The target was the universal stress protein from Nitrosopumilales.

Target sequence: MQKNVRIKNILVPLDGSKNSVRGLTHAIDLAKQNNATILGIHVMPTFFLHSTWRPSNLKEEMLKIAKRIMKSARKHTEKEDIIFKEKILCGFPGSDIVKFANNKRNNVGTIVIGAKSKGVSNFVFGSVSNYVLNKTKVPVLVV

Starting minibinder sequence: MEDLSKEELEQAIESLLTLFRFAAEHADDDDDDDDGPFSEEVIIYLKYQYLYFSFKYKIFVKNQ

Computed backbone of the complex, before any changes:
Amino acid sequence: MQKNVRIKNILVPLDGSKNSVRGLTHAIDLAKQNNATILGIHVMPTFFLHSTWRPSNLKEEMLKIAKRIMKSARKHTEKEDIIFKEKILCGFPGSDIVKFANNKRNNVGTIVIGAKSKGVSNFVFGSVSNYVLNKTKVPVLVV
Amino acid sequence: MEDLSKEELEQAIESLLTLFRFAAEHADDDDDDDDGPFSEEVIIYLKYQYLYFSFKYKIFVKNQ
């Protein structure tokens, strides 16, 4: 059957850490090879903070920082002519990343996670990355 | 929030500390007229949340 095969998106969790930038850099190389779009995802963990005293501008300030993370990521992808789409969510970091990736409407083919290697076969993962690795149905590339 | 798992709370705290670190590292970005780091009120609130959850749930995140 002859058809245009839909090129799947590459999902990159972005949290402002150096590991997430490593993930993005490798995702850019993968996107070039496959003519893929990069989806940069960040989940603001605001639902679980204690609320007895809460600044009215908390969510706004967190969103501004999330936008700066995305602005930095977009600069990396623009240098390489890769289409970048930002996805900023508010919720549970691990589970919402997994839910986003497993939703077929988002057309995610691969998740790219940066990790610090502690040897030939060892990696150090944060708790969000570890959750995603253990729960996702989508292939994960660890870099 | 009735009963966050320890895993979910740990993820939330880790994410907030990472955001705090990112904001602090980019506080002096002269190329950007946007607000820099979190306001003092938000910083105090986030530090209080970290201490509160760390003591109440015996959670110690090593991301300084």

All structures and effects described here were computed rather than measured.

The Y45W mutant had about the same predicted affinity as its parent, the starting design. In the binder's second helix, Tyr45 had packed against the target's Leu49, Trp53, Arg54, Pro55 and Leu58 and hydrogen-bonded to the His50 backbone. Tryptophan retained only Trp53, Pro55 and Leu58, its broader ring perhaps compensating for the losses. The parent was kept.

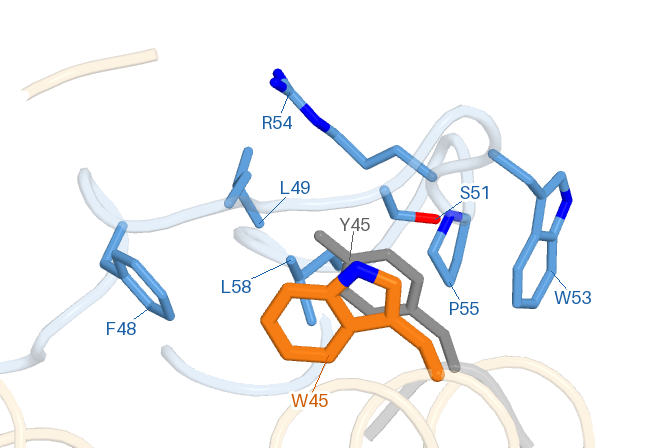
Y45W near the target's Trp53, Pro55 and Leu58, with the old side chain gray, the new one orange and target residues blue. Dashes in these pictures mark polar contacts in a single prediction; the text counts only contacts that most of the models share.

When F22Y was made in the first helix, predicted binding rose sharply. The ring still lay against the target's Gly16, Ile65, Arg68 and Ile69, while the added hydroxyl hydrogen-bonded to Arg68. Tyrosine probably suited a site where hydrophobic surface bordered a charged group, although contacts also shifted elsewhere along the helix. This mutant became the parent.

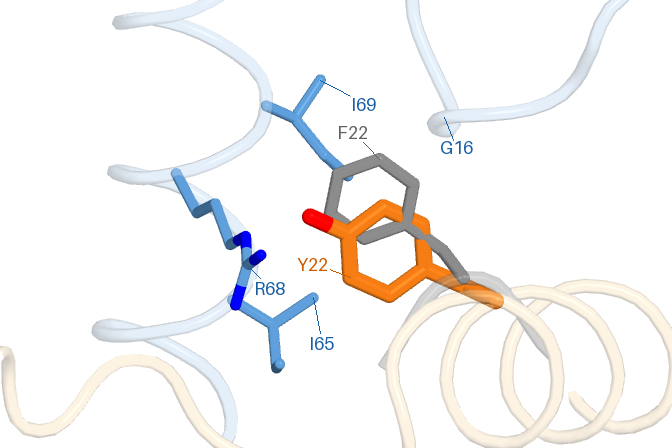
F22Y with the target's Gly16, Ile65, Arg68 and Ile69.

Computationally, the binder carrying S15V/S39R/E41V/V42T bound far less favorably than the parent. No reliable pose emerged, leaving the cause uncertain. In the parent, Ser39 had hydrogen-bonded to the target's Asn57 and Glu61, and Val42 had rested on Pro55 and Leu58. Arginine may have been too long for the first role, or threonine too polar for the second.

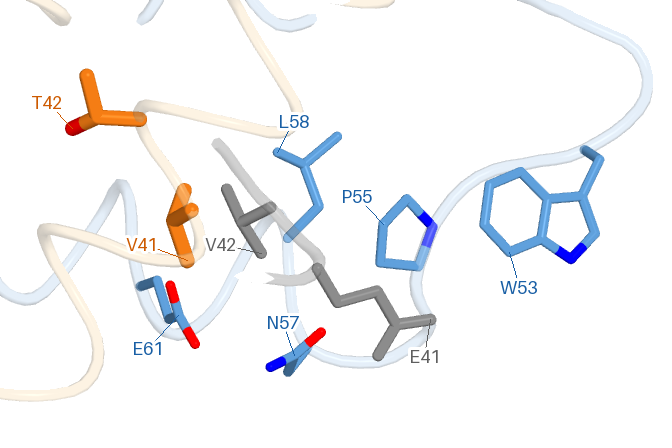
V42T and E41V, overlaid on the parent's pose, beside the target's Pro55, Asn57, Leu58 and Glu61.

E10L/F38Y/F53Y was expected to weaken binding. Both tyrosines preserved the packing of the phenylalanines they replaced, and Tyr53 added a hydrogen bond to the target's Phe48 backbone. However, Leu10 only grazed the target's Ser127, whereas Glu10 had met Val124, and the first helix lost contact with Phe125. Those losses may have outweighed the new bond.

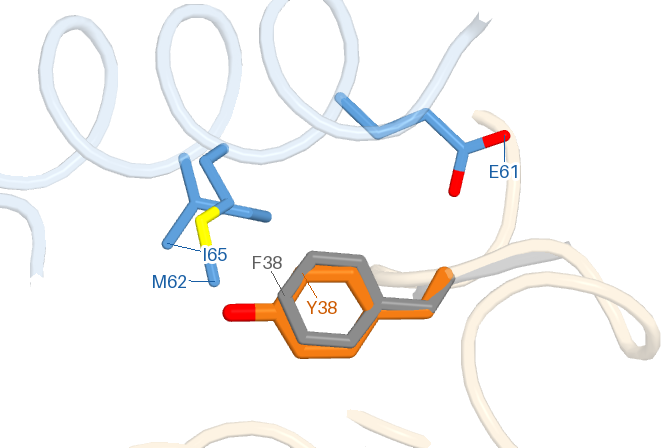
F38Y against the target's Glu61, Met62 and Ile65.

Carrying E8Q/T18Y/V42G, the binder was severely impaired in modelled binding. Gln8 still met the target's Phe92, and Tyr18 gained a hydrogen bond to the Asp15 backbone. Gly42, however, scarcely reached Pro55 and Leu58, which valine had covered. Glycine removes packing surface and tends to destabilize helices, making it the likeliest cause.

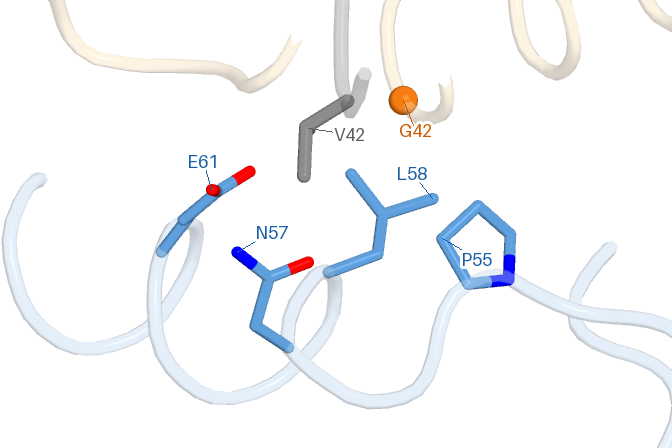
V42G facing the target's Pro55, Asn57, Leu58 and Glu61.

The V42L/Y45F/Q49E mutant had a higher predicted affinity than the parent. Phe45 kept tyrosine's contacts and added the target's Leu49, suggesting that the hydroxyl was dispensable. Where Gln49 had only packed on the target's Leu49, Glu49 also hydrogen-bonded to the backbone of His50 and Ser51; a carboxylate is well suited to exposed loop amides. Leu42 retained only Glu61 of valine's partners. All three mutations were carried forward, their separate contributions unresolved.

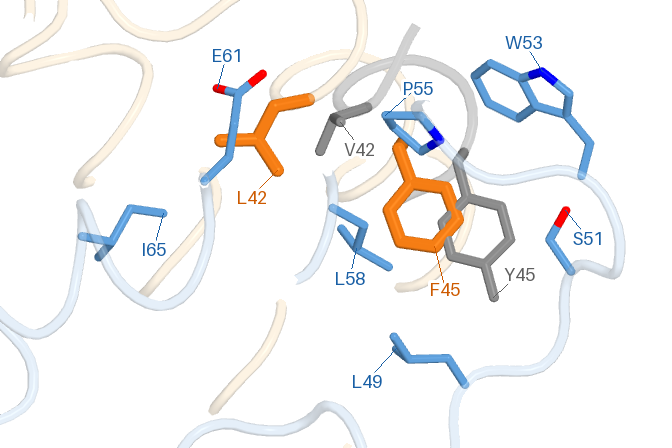
Y45F and V42L among the target's Leu49, Trp53, Pro55, Leu58 and Glu61.

With Q11R/D31E/L42E/L46E, predicted binding fell steeply, and the binder could not be placed with confidence. Gln11 had hydrogen-bonded to the target's backbone at Gly94 and Ser95, while Leu42 and Leu46 had met Glu61 and Met62, respectively. Glutamates there would plausibly bring like charges together and bury charge against a hydrophobic side chain.

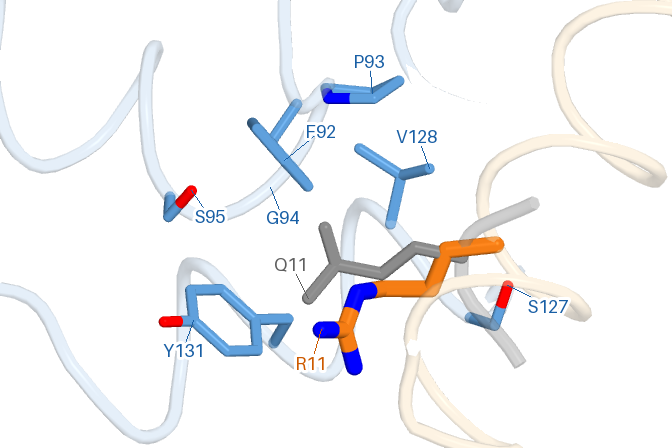
Q11R near the target's Phe92, Gly94 and Ser95.

In the calculations, E10F/A12R/S39E/L46A bound far more weakly than the parent. It also lacked a dependable pose, so only the parent offered clues. Arginine may have crowded the target's Phe48, where Ala12 had fitted, and Glu39 may have repelled Glu61, serine's hydrogen-bonding partner. Ala46 would also offer less surface to the target's Met62.

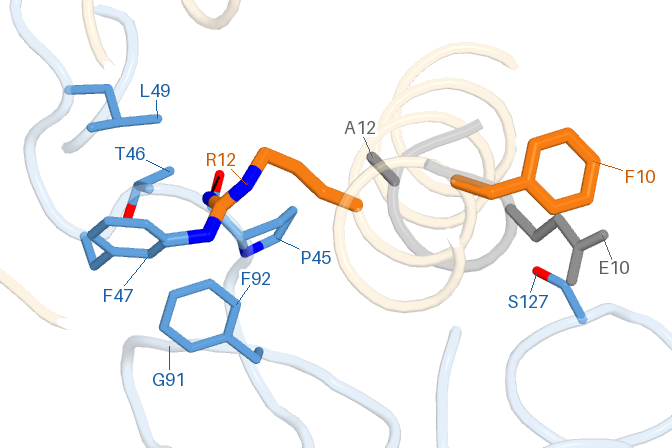
A12R and E10F near the target's Phe47, Phe92 and Ser127.

E10R/T18S/E41Q/L42V was predicted to reduce affinity. Val42 recovered its earlier contacts with the target's Pro55, Asn57 and Leu58, but Ser18 and Gln41 made only marginal contact with Asp15 and Pro55, respectively. Arg10 lost the packing on Val124 and the backbone hydrogen bond to Ser127. Several small losses, including threonine's methyl group, may have accumulated.

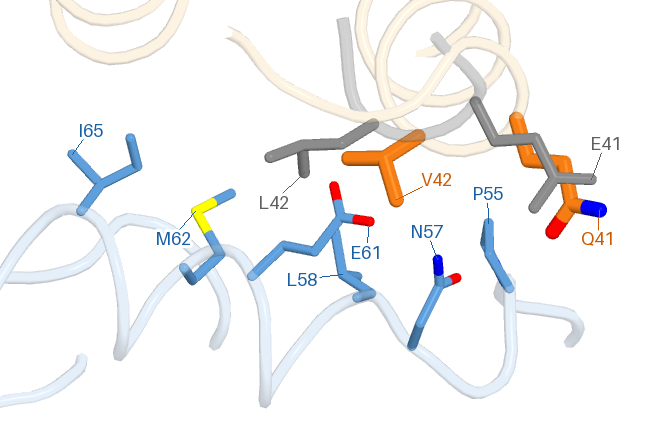
L42V and E41Q beside the target's Pro55, Asn57, Leu58 and Glu61.

With D35G/E41D/Q64N in place, the binder was essentially unchanged in computed binding. Gly35, in the acidic loop between the helices, gave up a backbone hydrogen bond and most contact with the target's Lys64. Asp41 still packed on Pro55, and binder position 64 had no consistent partner before or after. The loop contact apparently mattered little, and the parent was retained.

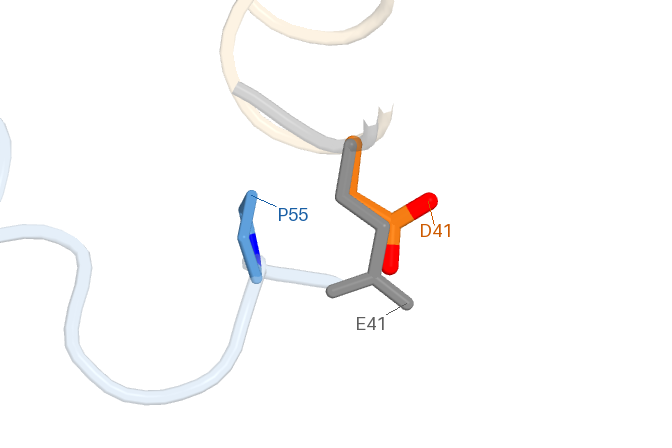
E41D beside the target's Pro55.

The predicted affinity of the M1E/S15I/P37K/F38I mutant exceeded that of the parent. Ser15 had touched the target's Pro45 and Pro93, and isoleucine extended this to Phe47 and Val128, plausibly filling a hydrophobic site that serine had left partly empty. Ile38 kept contact with Ile65 and Arg68 but lost Lys64, while Glu1 and Lys37 only brushed the target. Ile15 was the likeliest contributor, though it was not tested alone. This mutant became the parent.

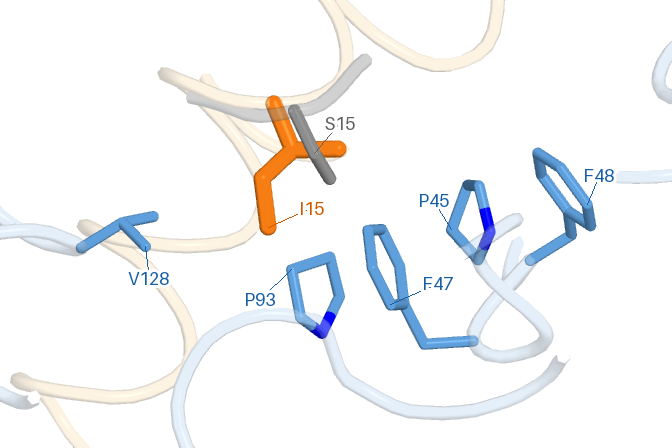
S15I among the target's Pro45, Phe47, Pro93 and Val128.

Introducing Q11L/F45M/Y57E greatly lowered predicted binding. Met45 held on to the target's Pro55 and Leu58 but lost Phe48, Trp53 and Arg54, and Leu11 lost Tyr131. Binder position 57 made no lasting contact with either side chain. Since tyrosine, tryptophan and phenylalanine had all been accommodated at position 45, this target loop probably favored a flat ring over a flexible chain.

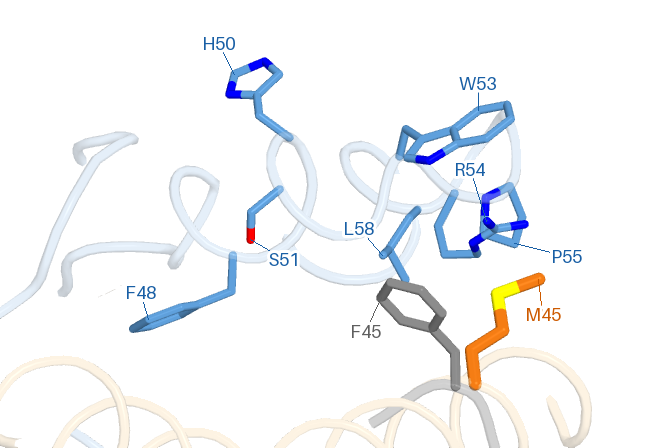
F45M with the target's Phe48, Trp53, Arg54, Pro55 and Leu58.

Computationally, the D32P binder bound comparably to the parent. Proline abolished the salt bridge between the binder's Asp32 and the target's Lys71 and made no regular contact in its place. Exposed ion pairs compete with water and often contribute little, which may explain the tolerance. The mutation was not adopted.

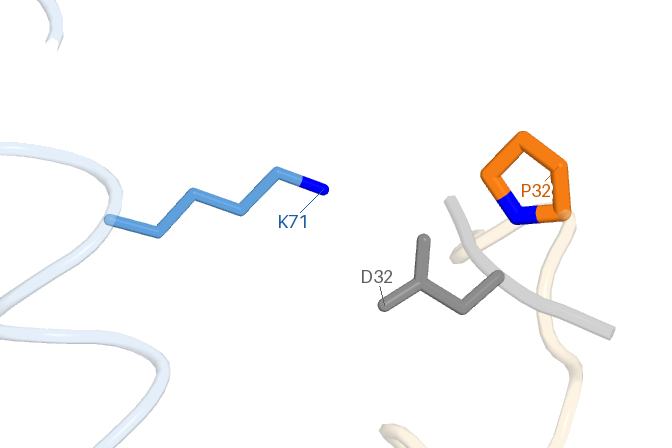
D32P near the target's Lys71.

L16I/A23D/L46E/F53Y was expected to weaken binding greatly. Without a credible pose, the explanation remained tentative. Leu16 and Phe53 had both packed on the target's Phe47, an arrangement that altered shapes might disturb. Asp23 and Glu46 would also put charges near the target's hydrophobic Ile65 and Met62, respectively.

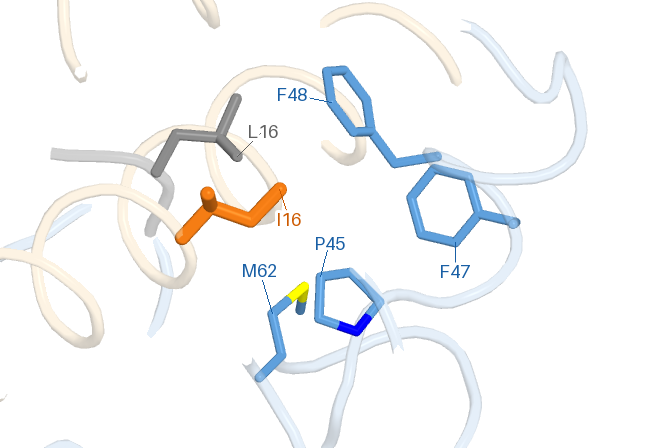
L16I near the target's Pro45, Phe47 and Phe48.

Bearing A12V/I13L/E14D/L46A, the binder was much poorer in modelled binding. Val12 met the target's Phe92 instead of Phe47, and the shorter Asp14 lost Gly126 while still hydrogen-bonding to Ser127. Neither Leu13 nor Ala46 made steady contact. The binder's Leu19 also lost Pro45 and Met62, and its Tyr22 lost Ile69, suggesting that the first helix had shifted.

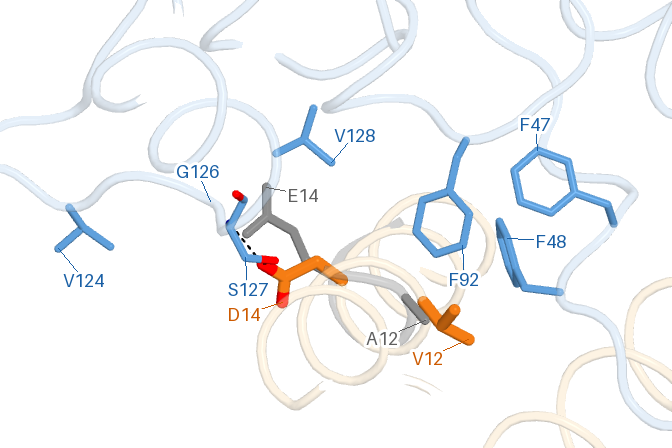
E14D and A12V with the target's Phe47, Phe92, Gly126 and Ser127.

The Q11G/L19A/L42K mutant had a far lower predicted affinity than the parent. No convincing complex was obtained. Gln11 had covered the target's Phe92, Ser127, Val128 and Tyr131, Leu19 had met Pro45 and Met62, and Leu42 had spanned Glu61, Met62 and Ile65. Truncating the first two and introducing a charge at the third probably weakened the packing of both helices.

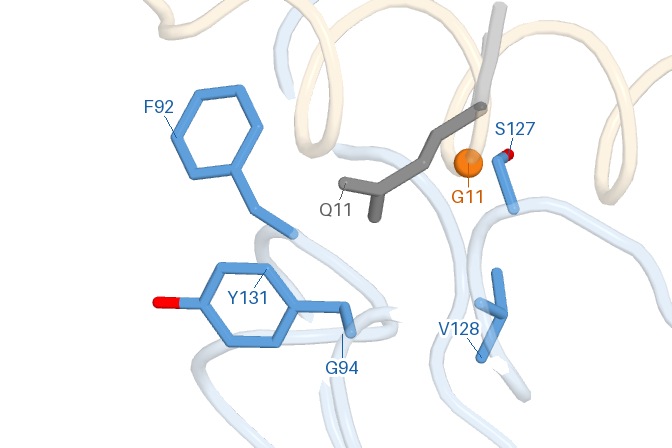
Q11G facing the target's Phe92, Ser127, Val128 and Tyr131.

When E14A/D31E/L46I/F53S was introduced, predicted binding dropped sharply. Ala14 lost glutamate's hydrogen bond to the target's Ser127 backbone and its packing on Gly126. Ser53 lost Phe47 and hardly reached Leu49, both of which phenylalanine had covered. Ile46 packed on Met62, and Glu31 remained without a stable partner, so the two truncations were the more probable causes.

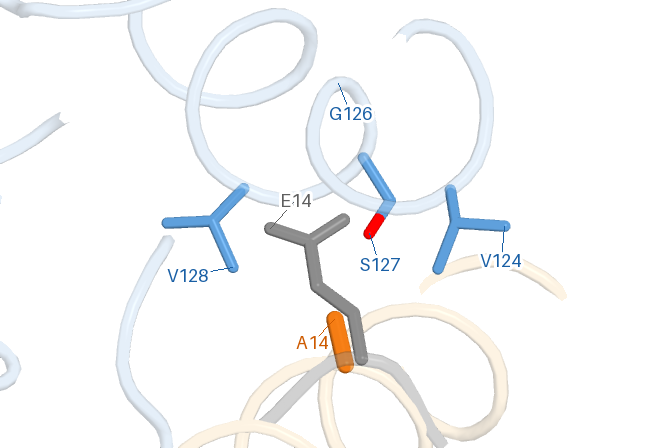
E14A beside the target's Gly126 and Ser127.

The best design therefore combined F22Y, V42L/Y45F/Q49E and M1E/S15I/P37K/F38I, and was predicted to bind far better than the starting minibinder.

Final sequence: EEDLSKEELEQAIEILLTLFRYAAEHADDDDDDDDGKISEELIIFLKYEYLYFSFKYKIFVKNQ

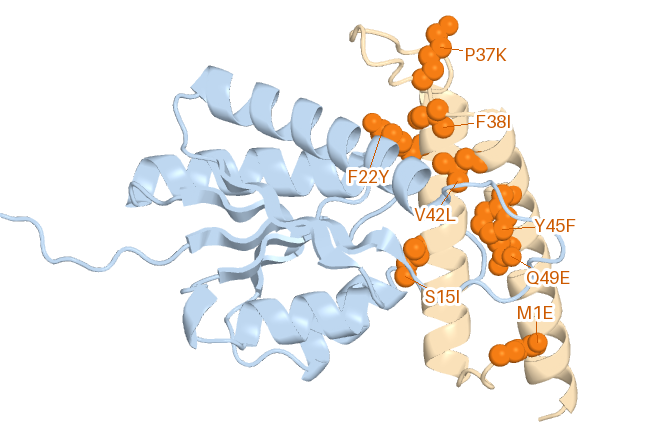
The final complex, with the target pale blue, the binder pale orange and side chains that differ from the start as orange spheres.

Overall, the predictions favored hydrophobic packing from both helices, bordered by polar groups. The firmest preference was for tyrosine at binder position 22, against the target's Ile65 and Ile69, although its hydrogen bond to Arg68 did not persist in the final model. Other preferences were inferred largely from combined mutations. The first helix favored isoleucine at 15, alanine at 12 and leucines at 16 and 19 against the target's Pro45, Phe47, Phe48 and Met62, with Gln11 and Glu14 near its Ser127. The second favored leucine at 42, aromatic rings at 45 and 53, and glutamate at 49 facing the target's loop backbone.

The acidic loop tolerated changes at binder positions 32 and 35. By contrast, the predictions argued against shortening side chains at 11, 14, 19 or 53, against glycine at 42, and against charges at 42 or 46. Every mutant that replaced Leu46 fared much worse, though always alongside other changes; given its slight target contact in the final design, it may have helped hold the binder's helices together.